A binder for this site on endonuclease NucS 1 from Halobacterium salinarum has to cover strands of mixed nonpolar and polar character while satisfying the charges and exposed backbone of neighboring loops. All structures and effects described here were predicted computationally, not measured.

Target sequence: MPRTLTDPTADRAAAFATDAAADGLTVSLIGSCVATLTGRSQRDLAAGVRTLLWKPDDTVVVHGASGRDPDAWASGGPVTVDAADGLTVACDGGHTAGALRVRFDAVHTATAFDAAGADATTVSGTEAALKDRVLDTPDLVEPGFQPLATERDTPAGPIDIYGRDADGTVTAVELKNVRAGPAAASQLQRYVAALRRTLHADATVRGILVAPAVTAKTRRLLADRGLTFSPVSPPGSRDR

Starting binder, a three-helix design of 76 residues: DEPLTDEELEEDLRAIFEEMLQLHIALANAEGGSEEAKEIMSMLGELAENMYDDIEDATEDQMKMFKELHEEVFSQ

Folding the sequences together gives this model.
């Protein structure tokens, strides 16, 4: 049975995480934090809302926030938890070349759970698998969609799938294998703009975001920009 | 930059938290450093960014709903 705290003090969060880890549980912390990776190179992650995962094997993983979050992780412990000045979780990577230090100025939620249970769902759907599915069955994008190229270069970057709709309209497709946020809509808009600049002044260019789902803000952005959402799940993913 | 309605935010956040829970369970079962683990971490990062975007302009009442939904989903 999962344990949870909401909006804990640093002292309560530290005790919670330490007790749960001692019991062999996986710990997840969501909150506002900074992070530092140290060792042979110095890398700082700016303040933002992040999710920290502490696994029973003393692997610590931090999932990034918008635009400022590279993947950061360390393993091989030990992991230390300190509440003296906010909540600090530190993992010395064992190789002296990298140690991860995460300092939360606020923990919004803390969760501890046993992930070795039978209820685990293995994720098998990748973005590559979604692309293959769409290329095998283009009608999933939209009836009559005709893929012409993948990874087509533009000044805005490579388009996942370039093609034409049933009416022959040049169409850029952006793929996401999870619920898509506003960044995906913005990237798709940049592809559409780049393609329009290379065509006739009167040319119509469409953009289609292919993902299992979109957030409400993404739906609004797509509508405001005249872009289309097409719900498609990667193979083997759970439907939403 | 129009704030989300309570219904829009609840729908998004519940789905995000349910997806995050399943991905956390999958990550805990994945071998560290594997391609599966890297893909799951990327998916969690994107969902966290979506969560942040959804609550960026949230009202005090909507932040209370955020906390209640998280507790509901992760207490299963």
């Amino acid at each position: 049975m999962p344990r949870t705290l909401t909006d804990p003090t640093a002292d309560r969060a530290a005790a919670f995480a330490t007790d749960a880890a001692a019991d062999g549980l996986t710990v997840s912390l969501i909150g506002s934090c900074v992070a530092t990776l140290t060792g042979r190179s110095q890398r700082d992650l700016a303040a933002g809302v992040r999710t920290l995962l502490w696994k029973p094997d003393d692997t610590v993983v931090v999932h990034g926030a918008s635009g400022r979050d590279p993947d950061a992780w360390a393993s091989g412990g030990p992991v230390t938890v300190d509440a003296a000045d906010g909540l600090t979780v530190a993992c010395d990577g064992g190789h002296t070349a990298g140690a991860l230090r995460v300092r939360f100025d606020a923990v919004h939620t803390a969760t501890a759970f046993d992930a070795a249970g039978a209820d685990a769902t293995t994720v098998s759907g990748t973005e590559a698998a979604l692309k293959d599915r769409v290329l095998d069955t283009p009608d999933l994008v939209e009836p009559g969609f005709q893929p012409l190229a993948t990874e087509r270069d533009t000044p805005a970057g490579p388009i996942d799938i370039y093609g034409r709709d049933a009416d022959g309209t040049v169409t850029a497709v952006e793929l996401k294998n999870v619920r898509a946020g506003p960044a995906a809509a913005s990237q798709l808009q940049r592809y559409v703009a780049a393609l329009r600049r290379t065509l006739h002044a009167d040319a119509t260019v469409r953009g289609i975001l292919v993902a299992p789902a979109v957030t409400a803000k993404t739906r609004r952005l797509l509508a405001d920009r005249g872009l289309t959402f097409s719900p498609v799940s990667p193979p083997g993913s759970r439907d939403r | 930059d129009e704030p989300l309605t309570d219904e829009e935010l609840e729908e998004d956040l519940r789905a995000i938290f349910e997806e995050m829970l399943q991905l956390h369970i999958a990550l805990a079962n994945a071998e560290g450093g594997s391609e599966e683990a890297k893909e799951i971490m990327s998916m969690l990062g994107e969902l966290a960014e979506n969560m942040y975007d959804d609550i960026e302009d949230a009202t005090e009442d909507q932040m209370k709903m955020f906390k209640e939904l998280h507790e509901e989903v992760f207490s299963q």

Gln22Ser, Asn29Met and Ala48Leu together left the modelled interface essentially unchanged, and the starting design was retained. Binder positions 22 and 29 gave up hydrogen bonds to target Thr121 and the Ala115 backbone. Met29 lay against target Ala115, Ala118 and Ala120, perhaps compensating, while Leu48 made only glancing contacts.

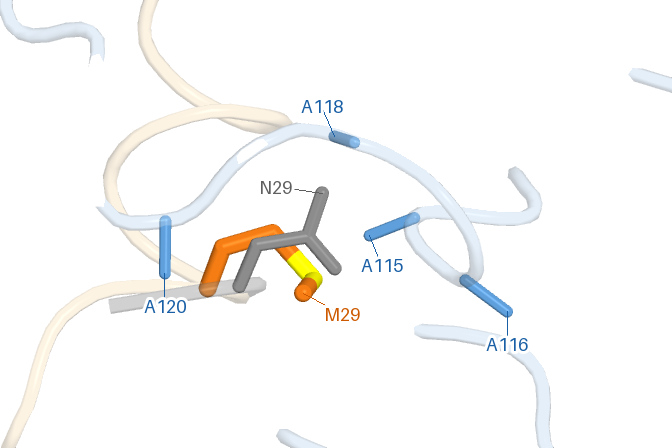
Asn29Met (old side chain gray, new orange) with target Ala115, Ala116, Ala118 and Ala120 (blue). Each close-up shows one of several predicted models, with close polar atoms joined by dashes; the text follows the consensus of the predictions, so the two can differ.

With Asn50Leu and Gln76Ile, the modelled interface deteriorated sharply, and no reliable pose emerged. In helix 2, Asn50 had hydrogen-bonded to the backbone of target Arg179 and Gly181, which a leucine side chain cannot do. That loss is the likelier cause, since the terminal Gln76 had no stable contact.

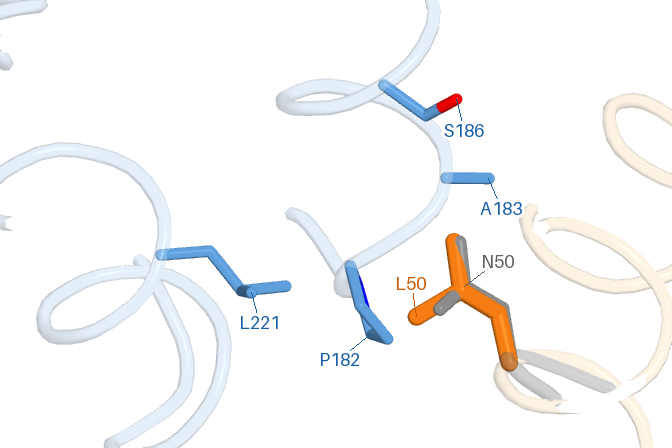
Asn50Leu, old binder superposed on the new pose, with target Pro182, Ala183, Ser186 and Leu221.

Glu18Gln, Glu46Asp and Tyr52Phe improved the modelled interface and were carried forward. In helix 2, the shorter Asp46 kept the salt bridge to target Lys176 and added one to Arg68. Phe52 extended its packing from target Val49 to Arg50, Thr51, Gly64 and Ala65, whereas Gln18 had no lasting contact. Either helix 2 change could account for the gain.

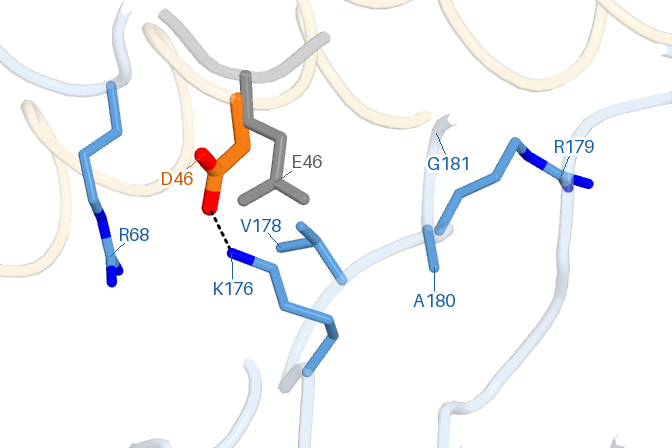
Glu46Asp with target Arg68, Lys176 and Val178.

Adding His24Met and Ala48Ile improved the modelled interface, making this the best design so far. Met24 in helix 1 touched target Leu53 and Phe113 as histidine had, but may suit these nonpolar partners better. Ile48 in helix 2 rested against target Thr51 and His63, apparently filling space that alanine had left.

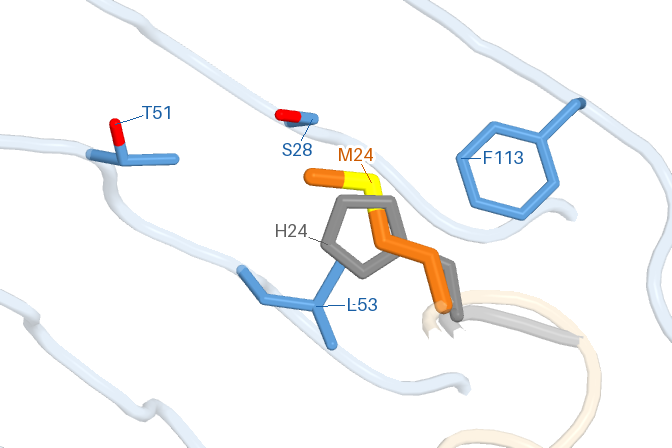
His24Met with target Ser28, Thr51, Leu53 and Phe113.

The modelled interface deteriorated severely with Glu36Met and Glu39His, and the binder could not be placed with confidence. Glu39 in helix 2 had touched target Thr126 and hydrogen-bonded to Asn177, while Glu36 only grazed target Val123, suggesting that position 39 mattered more.

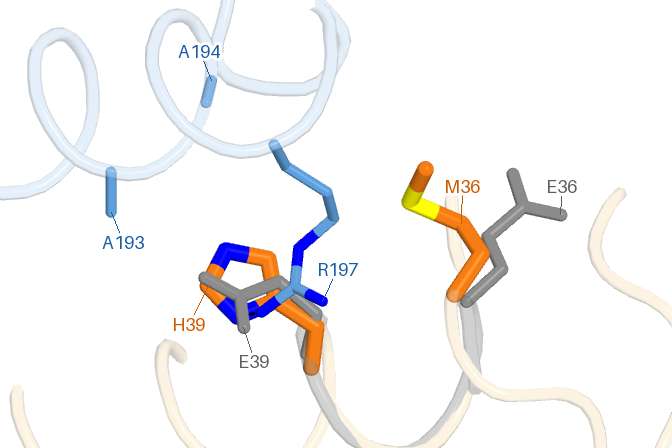
Glu39His and Glu36Met, old binder superposed on the new pose, with target Ala193, Ala194 and Arg197.

Gln22Pro with Phe52Tyr made no appreciable difference and was not adopted. Tyr52 hydrogen-bonded to target Thr51 and the Arg50 backbone but lost phenylalanine's contact with Ile30, possibly an even trade. Binder position 22 scarcely met the target before or after.

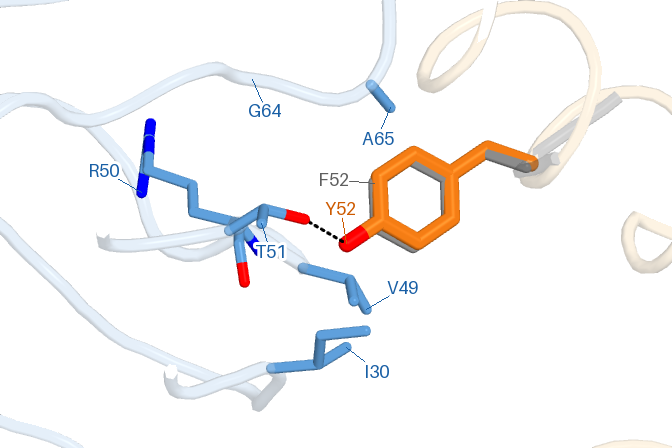
Phe52Tyr with target Ile30, Val49, Arg50 and Thr51.

Glu19Trp, Ala28Tyr and Gly45Tyr caused a large deterioration, leaving no dependable pose. Tryptophan removed the helix 1 salt bridge to target Arg179. The small Ala28 had sat near target Thr26, Lys55 and Ala115, and Gly45 near target His63, Gly67 and Arg68, where aromatic rings may not fit.

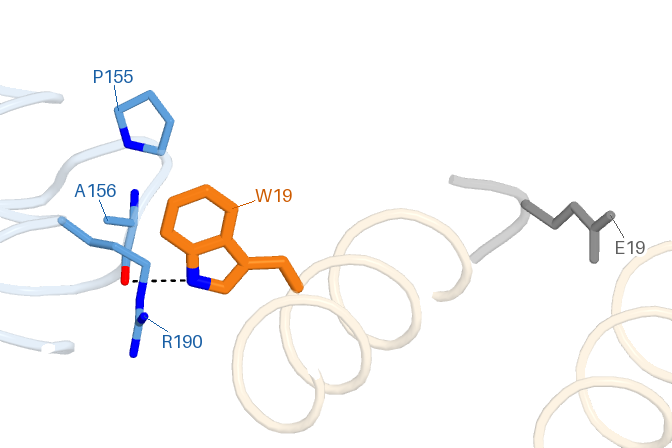
Glu19Trp, old binder superposed on the new pose, with target Pro155, Ala156 and Arg190.

In the variant carrying Ile25Phe, Ile48Asn and Glu49Leu, the modelled interface deteriorated greatly. Phe25 and Leu49 kept their predecessors' partners, but Asn48 exchanged packing against target Thr51 and His63 for a hydrogen bond to Thr51. Losing that nonpolar bulk is a plausible cause, although no change was tested alone.

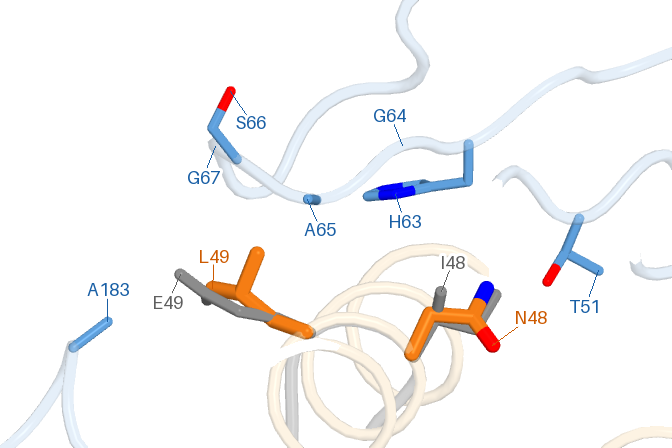
Glu49Leu and Ile48Asn with target Thr51, His63, Ala65 and Ser66.

A steep deterioration followed Leu4Gln, Asp46Tyr and Glu71Thr. Tyr46 reached target Ala180 and hydrogen-bonded to the Gly181 backbone, but forfeited the salt bridges to Arg68 and Lys176, which were probably worth more. Gln4, in the binder's opening loop, also lost target Ala216, while Thr71 in helix 3 still touched target Thr4.

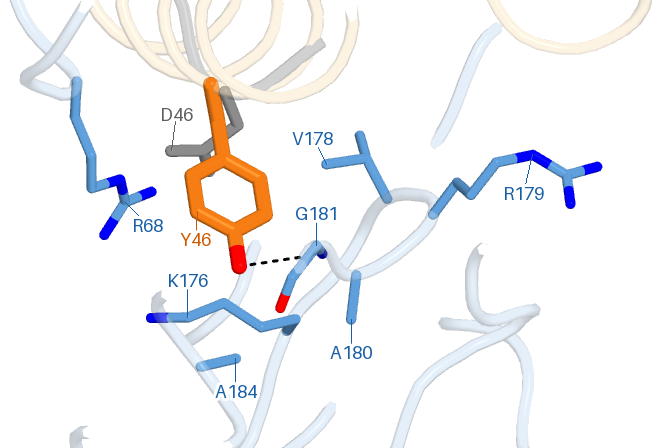
Asp46Tyr with target Arg68, Lys176, Ala180 and Gly181.

When Met51Tyr and Asp54Asn were introduced in helix 2, the modelled interface deteriorated. Met51 had reached target Ile30, a contact that the more rigid tyrosine did not maintain. Position 54 stayed marginal, though removing its charge near target Lys217 may have contributed.

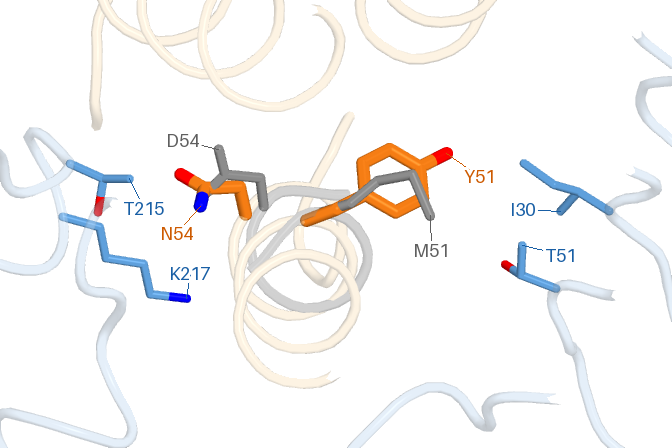
Asp54Asn and Met51Tyr with target Ile30, Thr51, Thr215 and Lys217.

Asp1Ser, Gly32Ser and Met43Gln improved the modelled interface and became part of the best design so far. In the loop after helix 1, Ser32 hydrogen-bonded to target Lys55, Asp57 and Thr59, polar groups that suit a hydroxyl and that glycine had not engaged. Gln43 in helix 2 kept contact with target Val178 and bonded to the Ser124 backbone, while Ser1 merely brushed target Lys217.

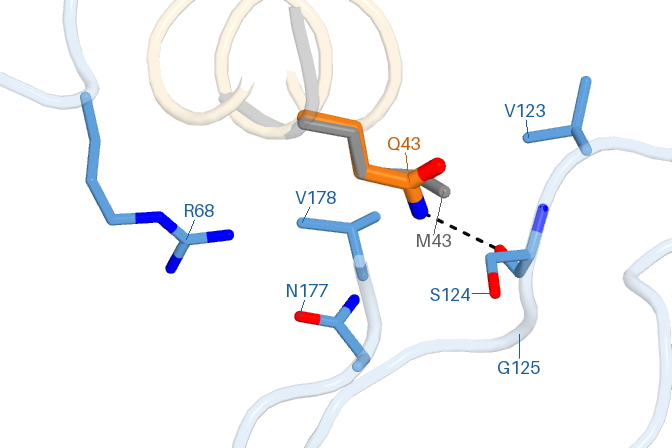
Met43Gln with target Ser124, Asn177 and Val178.

With Met41Glu, Glu49Lys and Lys67His, the modelled interface held about level, and the changes were dropped. Glu41 still lay against target Val61 and Pro70, but the binder lost hydrogen bonds to target His63 and Gly67 and the helix 3 salt bridge to Asp7. Wider packing by binder Phe52 may have offset these losses.

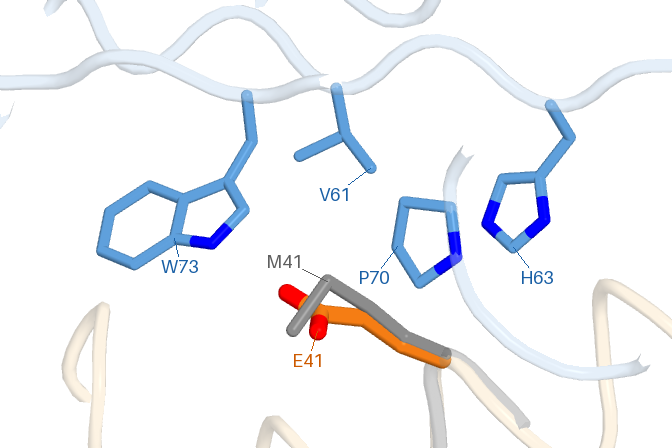
Met41Glu with target Val61, His63, Pro70 and Trp73.

Gln43Met, Glu49Gln and Phe52Tyr had little net effect and were not kept. Met43 traded the hydrogen bond to target Ser124 for contact with Asn177, Gln49 preserved the bond to target Gly67, and Tyr52 added one to target Thr51. This tolerance of methionine hints that Ser32 mattered more than Gln43 in the earlier gain.

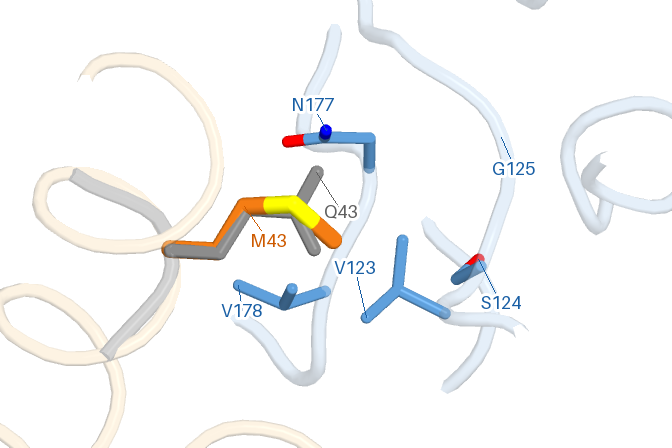
Gln43Met with target Ser124, Asn177 and Val178.

Combining Gln43Met and Glu49Gln with Asp54Glu brought a slight deterioration. Met43 again lacked the bond to target Ser124, and the longer Glu54 settled against target Thr215 while binder Leu4 lost the adjacent Ala216. The contacts do not clearly explain this small difference.

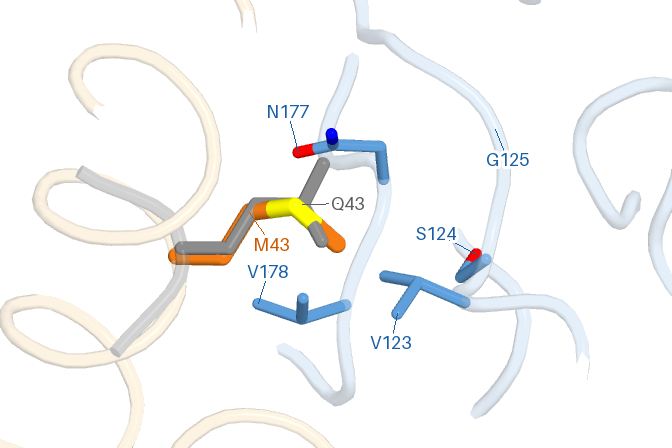
Gln43Met with target Val123, Ser124, Asn177 and Val178.

After Ile25Val and Glu49Leu, the modelled interface deteriorated slightly. Val25 in helix 1 retained target Phe113 and Ala115 and added Ala118. Leu49 spread along the target loop from Ala65 to Arg68 but lost the hydrogen bond to the Gly67 backbone, so nonpolar packing may be an imperfect substitute on this polar stretch.

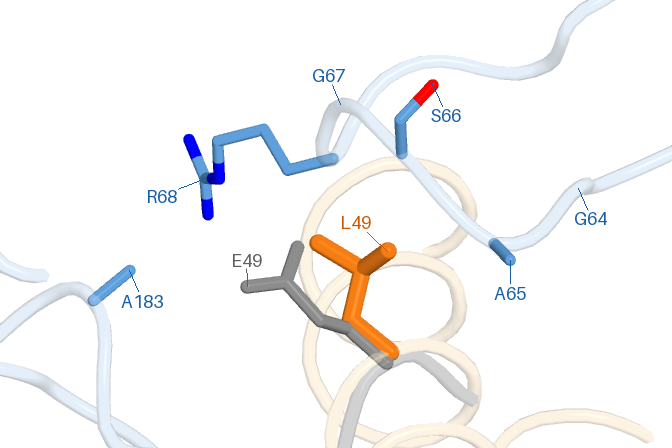
Glu49Leu with target Ala65, Ser66, Gly67 and Arg68.

Leu21Val, Asn29Val and Asn50Tyr made the modelled interface deteriorate sharply. In helix 1, Val21 no longer reached target Phe113, and Val29 lost the hydrogen bond to the target Ala115 backbone. Tyr50 still bonded to the backbone of target Arg179 and Gly181, so the cause may lie in its bulk or in the helix 1 losses.

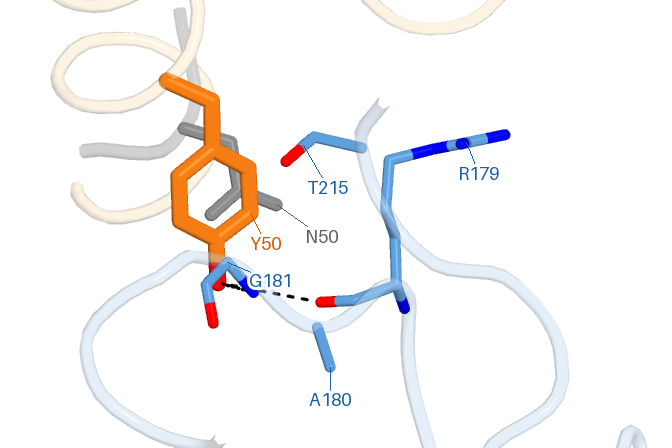
Asn50Tyr with target Arg179, Ala180, Gly181 and Thr215.

The best design overall carried Asp1Ser, Glu18Gln, His24Met, Gly32Ser, Met43Gln, Glu46Asp, Ala48Ile and Tyr52Phe. Its interface was modelled with confidence and was greatly improved over the start.

Final sequence: SEPLTDEELEEDLRAIFQEMLQLMIALANAESGSEEAKEIMSQLGDLIENMFDDIEDATEDQMKMFKELHEEVFSQ

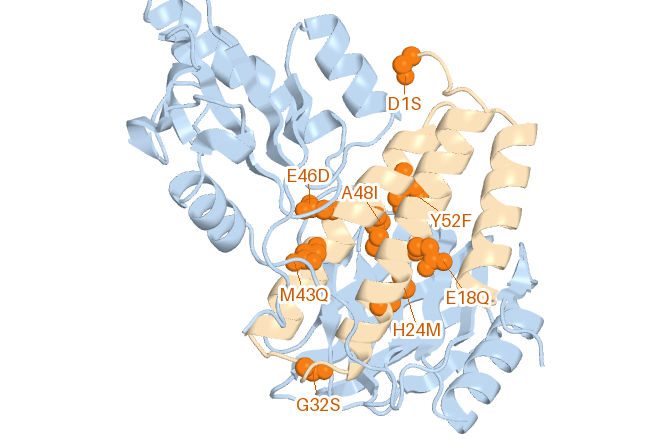
The final complex, with the target pale blue, the binder pale orange and side chains differing from the start as orange spheres.

Because changes came in groups, preferences at single positions remain inferences. Over the target's strands, the predictions favor sizeable nonpolar binder residues: Leu21, Met24 and Ile25 around target Phe113, Ile48 against target Thr51 and His63, Met51 against target Ile30, and either phenylalanine or tyrosine at 52 beside target Val49. Around this core, they favor Asp46 between target Arg68 and Lys176, Glu19 facing target Arg179, and hydrogen-bonding side chains at binder positions 32 (serine), 39 (glutamate) and 50 (asparagine). Binder positions 22, 41 and 43 appear more permissive, as does 49 if it stays polar. The predictions disfavor replacing salt bridges or Asn50 with bulky neutral groups, making position 48 polar, and placing large rings at the binder's Ala28 and Gly45.